# Mutating a minibinder against an integron cassette protein

The target is a bacterial integron cassette protein.

Target sequence: MKSEKAGTTISEAKTEITNISSHGIWLFYDSKEYFLPFDQFPWFEKANIKEVLNVENPSQDHFYWPDLDVDLHLDSIKNPEKYPLISK

Starting binder sequence: SREMERKLRKLPKRVRKRFRRIFRNRQNRKYPRLLKQQLRNGEISEEEYKEKLEAHIEYMRLLIESLVEDIDDEEEKELVREAFEEYLAQ

This is the structural model for those sequences.
């Protein structure tokens, strides 16, 4: 007999920053890792570790860093040249 | 805009705050102004300006549709989309 109810929520993928290097940060989301180079995502380069690690996933494929006031969509991470981003 | 604000007031507080944050962040507040300044200064052509502005709008649309996808109520989805269109119209 199945004990699980219908309507199981799957909108909350596990999201975290797994690595910070001299060239960028690594985001783990929905069982995949994505590299965000500082050249394309410069807000992270001068941020401290706590600020970078504090990432939220408020909706599917949408990431928010409250300490930095940065909103990113997964498509802009995958295709950064497609969407211009302001560094300052 | 007044019409955007009227639509936002019909939304749950949680959704309304998320919508507003998309527009208040540094990128979305400053980038259109920067593009217009670059056009005025001759740093980009009118064609480049239009292309970059459309790319910016598409970026904002991605964030808005991501919010919409997490809403169950069809009337609320429509209100969010309409509020975004009011933003674009100003």
């Amino acid at each position: 007999m199945k004990s699980e109810k219908a309507g199981t929520t799957i909108s909350e993928a596990k999201t975290e920053i797994t690595n910070i290097s001299s060239h960028g940060i690594w985001l783990f989301y929905d069982s995949k890792e994505y590299f965000l180079p500082f050249d394309q995502f410069p807000w992270f380069e001068k941020a401290n570790i706590k600020e970078v690690l504090n990432v939220e996933n408020p909706s599917q494929d949408h990431f928010y860093w409250p300490d930095l006031d940065v909103d990113l969509h997964l498509d802009s991470i995958k295709n950064p040249e497609k969407y211009p981003l302001i560094s300052k | 805009s007044r019409e955007m604000e009227r639509k936002l007031r019909k939304l749950p507080k949680r959704v309304r705050k998320r919508f507003r944050r998309i527009f208040r962040n540094r990128q979305n507040r400053k980038y259109p102004r920067l593009l217009k300044q670059q056009l005025r200064n001759g740093e980009i052509s009118e064609e480049e300006y239009k292309e970059k502005l459309e790319a910016h709008i598409e970026y904002m649309r991605l964030l808005i549709e991501s919010l919409v996808e997490d809403i169950d109520d069809e009337e609320e989805k429509e209100l969010v989309r309409e509020a975004f269109e009011e933003y674009l119209a100003q």

All structures and binding effects described here are predicted by computation rather than measured.

1. The first variant is p.Tyr31Met/p.Ser66Gln/p.Asp70Leu. In the starting binder, Tyr31 rests on target Pro84 and Ile86, Ser66 and Asp70 hydrogen-bond to the target's Gln60 backbone, and Asp70 also touches target Ser59. Edited this way, the binder is predicted to bind less strongly, so the start remains the running best. The variant cannot be placed reliably on the target. Lost hydrogen bonds may contribute, but no single mutation can be blamed.

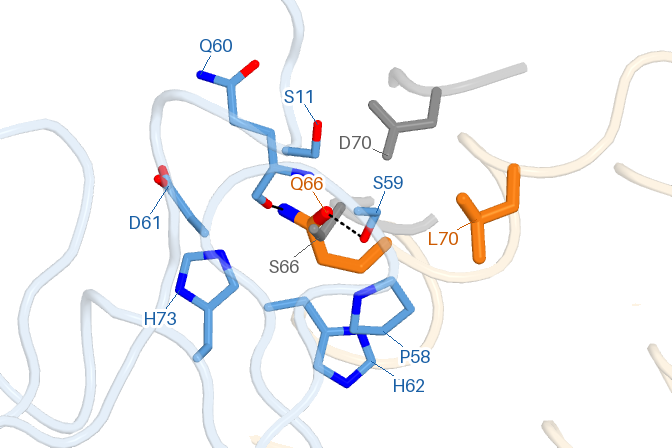
Binder mutations p.Ser66Gln/p.Asp70Leu near target Ser59, Gln60 and His73, with old side chains gray, new ones orange and target residues blue. These views use one predicted model apiece and draw its polar contacts as dashes; the text goes by what most predictions agree on, which may be fewer bonds.

2. The mutation p.Gln27Arg replaces a glutamine that hydrogen-bonds to the target's Pro84 backbone and lies against its Leu85 and Ile86. According to the prediction, this variant binds about as well as the running best, and it is not kept. Arg27 contacts target Trp43 and Ile86 and bonds to the backbone of target Leu68, Asp69 and Lys88. Binder Asn25 gains bonds to target Asp69, while binder Arg26 loses its bond to target Lys88. Gains and losses seem to cancel.

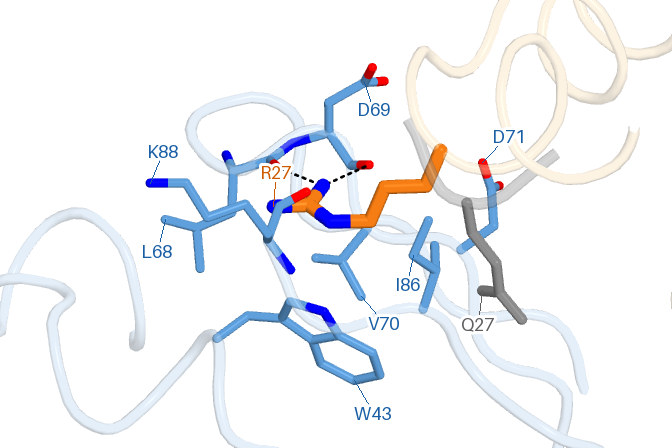
Binder mutation p.Gln27Arg with target Trp43, Leu68, Asp69, Ile86 and Lys88.

3. In the binder's fourth helix, p.Leu63Phe changes a leucine that sits against target His62 and His73. The p.Leu63Phe form is predicted to grip the target far more tightly and becomes the running best. The ring keeps those neighbours and also reaches target Asp71 and Leu72, probably filling this surface more completely. Among other shifts, binder Arg21 gains a hydrogen bond to target Tyr64 and a salt bridge to target Asp69, and binder Arg26 bonds to the target's Leu68 backbone.

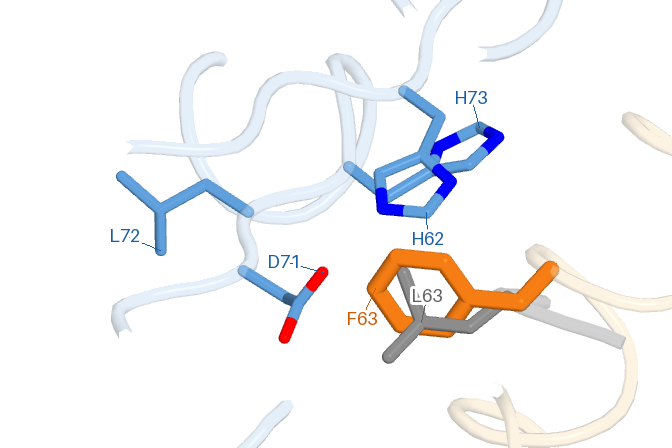
Binder mutation p.Leu63Phe with target His62, Asp71, Leu72 and His73.

4. Next, p.Ser66Tyr replaces a serine that hydrogen-bonds to the target's His73 and Gln60 backbone. This variant is expected to associate far less readily than the running best and is dropped. No dependable bound arrangement emerges. Tyrosine also carries a hydroxyl, but its ring is probably too bulky to put that group where serine does.

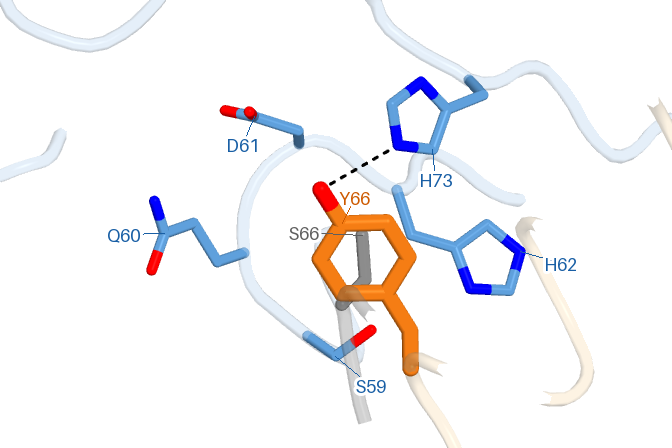
Binder mutation p.Ser66Tyr with target Gln60, His62 and His73.

5. The variant p.Arg21Gln/p.Asn25His/p.Tyr31Trp spans two helices and the loop between them. Binder Arg21 leans on and hydrogen-bonds to target Tyr64 and forms salt bridges with target Asp69 and Asp71. Asn25 touches target Asp71, and Tyr31 meets target Pro84 and Ile86. With these mutations, predicted binding is much weaker, and the running best stands. Gln21 makes no lasting contact, His25 bonds to target Asp71, and Trp31 shifts to target Leu85, while binder Gln27 lets go of target Pro84 and Leu85. Lost charge pairing is one plausible cause among several.

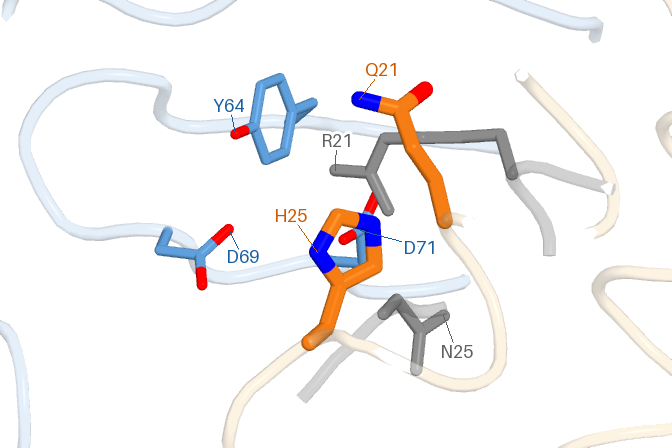
Binder mutations p.Arg21Gln/p.Asn25His with target Tyr64, Asp69 and Asp71.

6. The mutation p.Leu62Thr alters a leucine nestled against target His73, Asp75 and Tyr83. The prediction has this variant binding worse than the running best, so leucine stays. Thr62 still touches target His73 and Tyr83 and adds a backbone hydrogen bond with that histidine, but no longer reaches target Asp75. A shorter, more polar side chain likely covers the patch less well, and threonine is also less suited to helices.

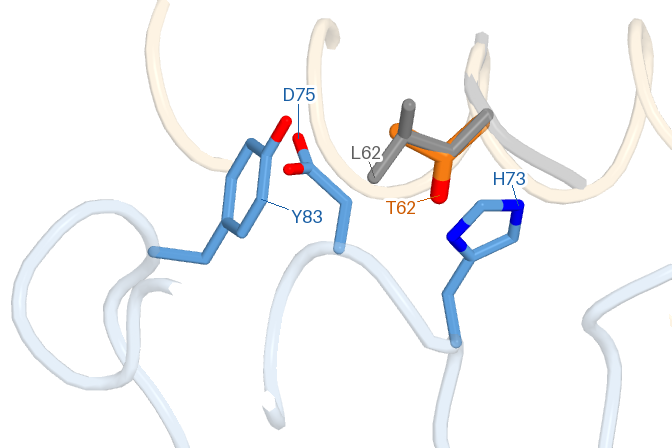
Binder mutation p.Leu62Thr with target His73, Asp75 and Tyr83.

7. In the third helix, p.Arg26Ala replaces an arginine that bonds to the target's Leu68 backbone and lies along its Asp69 and Lys88. The alanine form grips less tightly in the model and is set aside. Ala26 only grazes target Asp69, although binder Asn25 gains a bond to target Asp71. The position appears to need arginine's reach and hydrogen-bond donors.

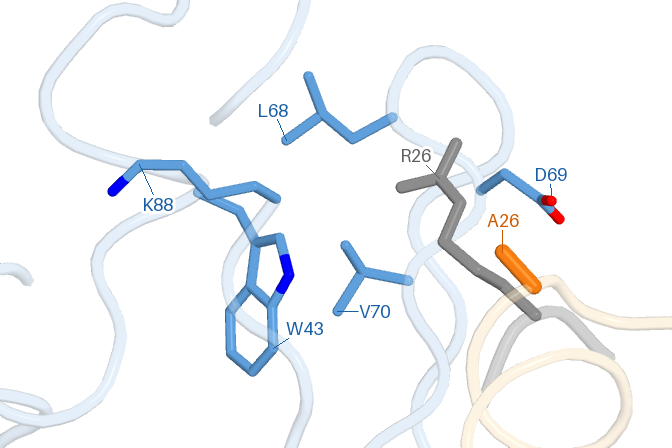
Binder mutation p.Arg26Ala with target Leu68, Asp69 and Lys88.

8. Now consider p.Gln27Arg/p.Asn28Met/p.Glu58Ala. Binder Gln27 bonds to the backbone of target Pro84 and Ile86 and touches target Leu85, Asn28 has no regular target partner, and Glu58 just brushes target Tyr83. The variant is computed to associate about as readily as the running best and is not adopted. Arg27 meets target Trp43, Ile86 and Lys88 and bonds to the backbone of target Leu68 and Asp69, while binder Arg26 gives up target Leu68 and Lys88. One arginine apparently takes over the other's work. Met28 and Ala58 remain as uninvolved as their predecessors.

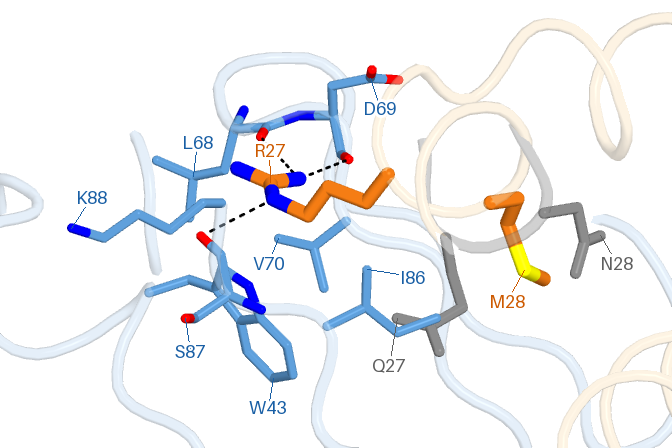
Binder mutations p.Gln27Arg/p.Asn28Met with target Trp43, Leu68, Asp69, Ile86 and Lys88.

9. The mutation p.Tyr59His replaces a tyrosine that contacts target His73, Ser76, Tyr83 and Leu85. So edited, the binder is expected to bind about as strongly, leaving the running best unchanged. His59 keeps target Tyr83 as a neighbour and hydrogen-bonds to target Ser76. That bond may offset the smaller ring's reduced packing.

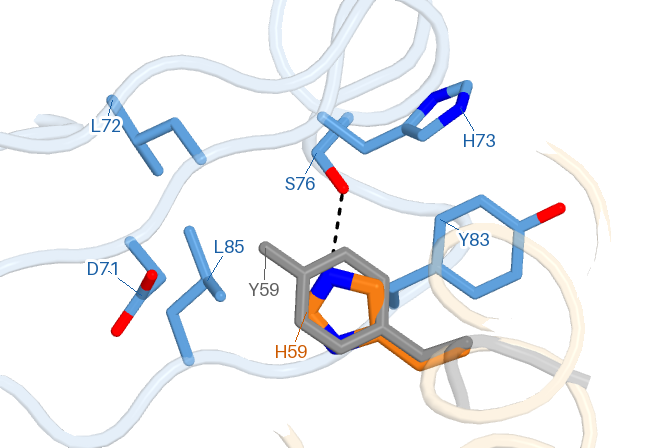
Binder mutation p.Tyr59His with target His73, Ser76, Tyr83 and Leu85.

10. The next variant is p.Phe23Ile/p.Glu58Ala/p.Tyr59His. Binder Phe23, in the second helix, has no sustained target contact, Glu58 skims target Tyr83, and Tyr59 meets target His73, Ser76, Tyr83 and Leu85. According to the prediction, this variant binds better than the running best, and all three mutations are carried forward. His59 again bonds to target Ser76 and touches target Tyr83, while Ile23 and Ala58 add no contacts. Binder Gln27 gains packing against target Ile86, but binder Arg18 loses a bond to target Ser59 and binder Asn25 leaves target Asp71. These contacts do not explain the gain, which belongs to the combination.

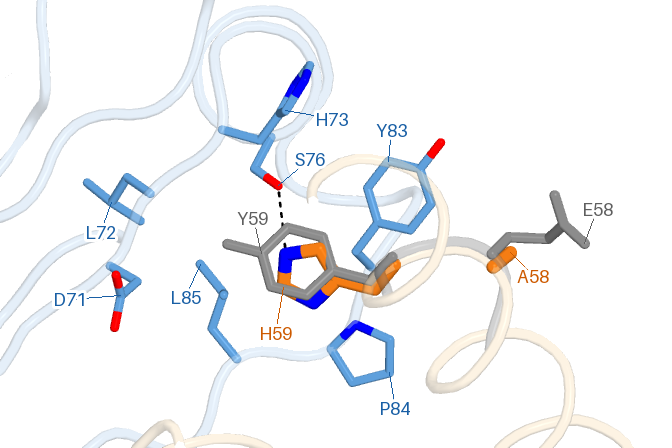
Binder mutations p.Glu58Ala/p.Tyr59His with target His73, Ser76, Tyr83 and Leu85.

11. Next comes p.Arg21Lys/p.Arg26Tyr/p.Ala58Gly. Binder Arg21 now rests on target Tyr64, Arg26 lies against target Lys88 and bonds to the backbone of target Leu68 and Lys88, and Ala58 grazes target Tyr83. This form has a far looser predicted grip and is discarded. Its position on the target is uncertain. Tyrosine may fail to supply arginine's bonds, and glycine may loosen the helix, but the mutations' effects cannot be separated here.

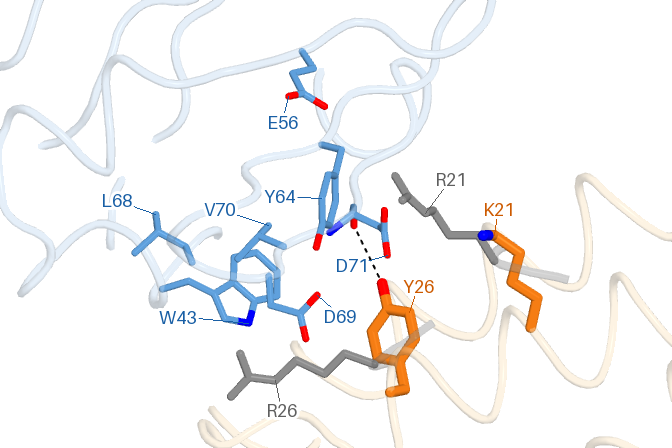
Binder mutations p.Arg21Lys/p.Arg26Tyr with target Tyr64, Leu68, Asp69 and Asp71.

12. The mutation p.Phe63Leu restores the original residue where phenylalanine contacts target His62, Asp71, Leu72 and His73. The variant is predicted to associate far less readily, so phenylalanine stays. Leu63 touches the same residues, but among several shifts elsewhere, binder Gln27 loses its bonds to the backbone of target Pro84 and Ile86. Together with variant 3, this suggests that a broad, flat ring seats the binder better, even when its neighbours are identical.

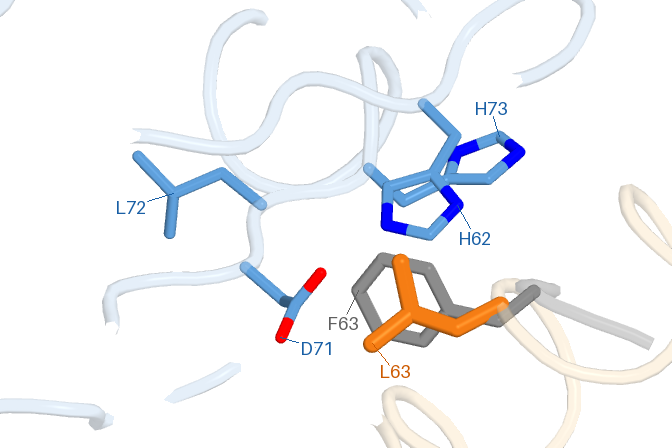
Binder mutation p.Phe63Leu with target His62, Asp71, Leu72 and His73.

13. At the same position, p.Phe63His exchanges the ring lying against target His62, Asp71, Leu72 and His73. With this mutation, the binder is expected to bind much less strongly, and the running best holds. His63 keeps the same partners, so the contacts alone do not explain the loss. Histidine is smaller and more polar, which suggests that this site wants nonpolar bulk as well as flatness.

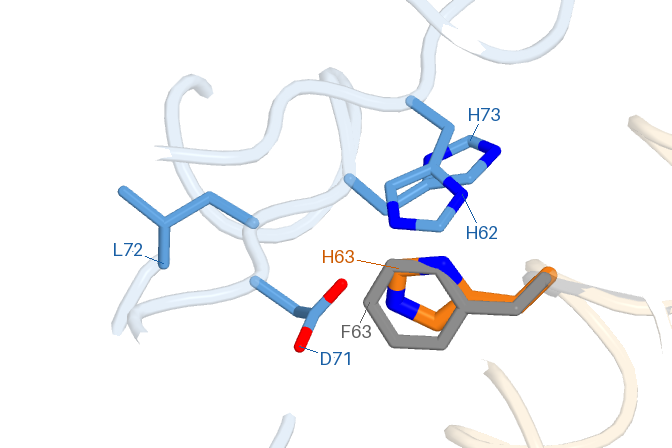
Binder mutation p.Phe63His with target His62, Asp71, Leu72 and His73.

14. Made alone, p.Arg26Tyr replaces the arginine that touches target Lys88 and bonds to the backbone of target Leu68 and Lys88. In the prediction, the variant binds far worse than the running best and is rejected. Tyr26 lies against target Ile86 and Lys88 without those bonds, and binder Gln27 and Lys30 also lose bonds to the target backbone. As with alanine, the likely problem is the missing guanidinium group, which suits backbone carbonyls. A rigid ring may additionally disturb its neighbours.

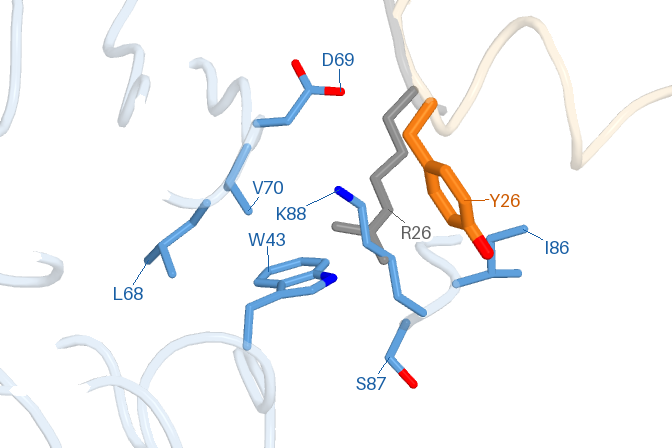
Binder mutation p.Arg26Tyr with target Leu68, Ile86 and Lys88.

15. The following variant is p.Arg18Lys/p.Leu62Phe/p.Glu69Ala. Binder Leu62 sits against target His73, Asp75 and Tyr83, while Arg18 lightly meets target Pro58 and Ser59, and Glu69 brushes target Gln60. This form is modelled as gripping far less tightly and is not kept. No trustworthy placement is found for it. Phenylalanine could crowd the leucine's site, although the other mutations may share the blame.

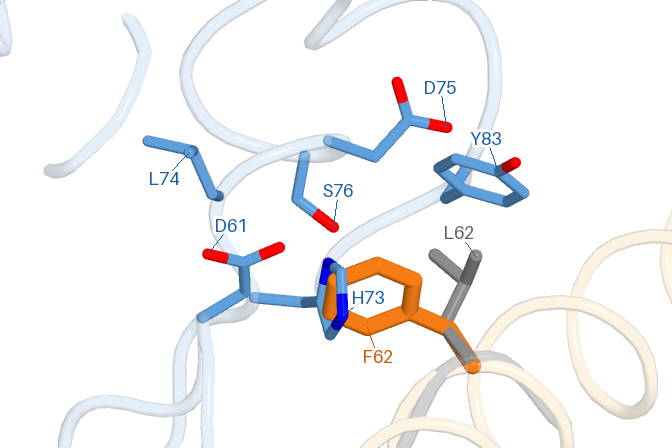
Binder mutation p.Leu62Phe, with the variant overlaid on the earlier design's pose, beside target His73, Asp75 and Tyr83.

16. The mutation p.Asp70Ile replaces an aspartate that touches target Ser59 and bonds to the target's Gln60 backbone. The variant is expected to associate about as readily as the running best, which stays in place. Ile70 keeps the contact with target Ser59 but loses the hydrogen bond. That bond seems to be worth little, perhaps because water competes for it.

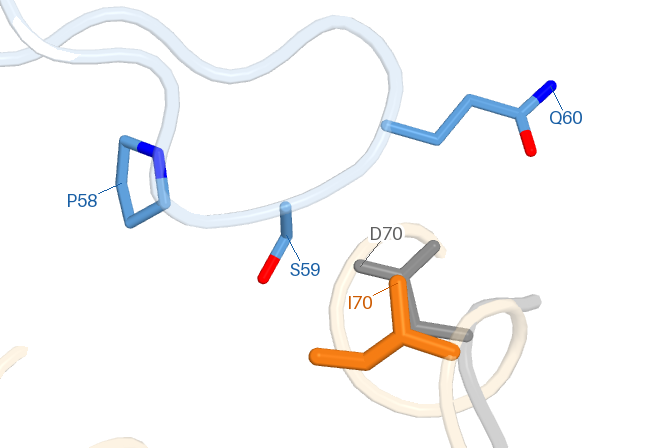
Binder mutation p.Asp70Ile with target Pro58, Ser59 and Gln60.

17. The mutation p.Gln27Tyr changes a glutamine that bonds to the backbone of target Pro84 and Ile86 and rests on target Leu85 and Ile86. Edited this way, the binder is predicted to bind much less strongly, so glutamine stays. Tyr27 touches only target Leu85. Binder Arg26 loses its bond to target Leu68 and its packing against target Lys88, and binder Arg29 loses a salt bridge to target Asp69. Since arginine is tolerated here, the position probably needs a flexible hydrogen-bond donor.

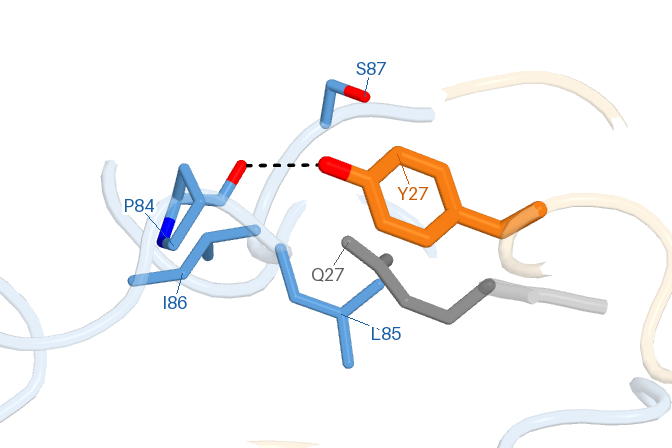
Binder mutation p.Gln27Tyr with target Pro84, Leu85 and Ile86.

The best design overall is variant 10, which differs from the start by p.Phe23Ile/p.Glu58Ala/p.Tyr59His/p.Leu63Phe. It is predicted to bind far better than the starting binder, and its interface is modelled with confidence.

Final binder sequence: SREMERKLRKLPKRVRKRFRRIIRNRQNRKYPRLLKQQLRNGEISEEEYKEKLEAHIAHMRLFIESLVEDIDDEEEKELVREAFEEYLAQ

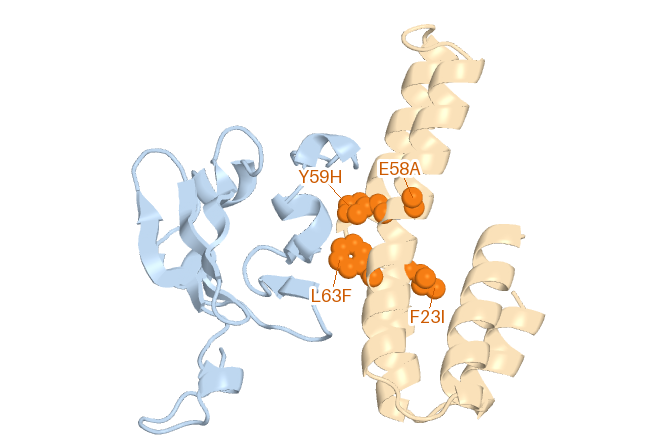
The whole final complex, with the target pale blue, the binder pale orange and side chains that differ from the start shown as orange spheres.

The predictions favor a binder that holds this target in two regions. On the binder's fourth helix, they favor a large nonpolar ring, Phe63, against target His62, Asp71, Leu72 and His73. Beside it belong the aliphatic Leu62, covering target His73, Asp75 and Tyr83, and the small, polar Ser66, bonding to target Gln60 and His73. Binder position 59 accepts tyrosine or histidine, with histidine favored in combination with Ile23 and Ala58, and position 70 accepts aspartate or isoleucine.

On the third helix, the predictions favor flexible donors that reach the target's loop backbone: Arg26 for target Leu68 and Lys88, and Gln27 for target Pro84 and Ile86, with arginine a tolerated alternative that finds other partners. Binder Arg21, Arg29, Lys30 and Tyr31 add contacts nearby, though none is tested alone. The changes to avoid, on these predictions, are leucine or histidine at binder position 63, threonine at 62, alanine at 26, and tyrosine at 26, 27 or 66.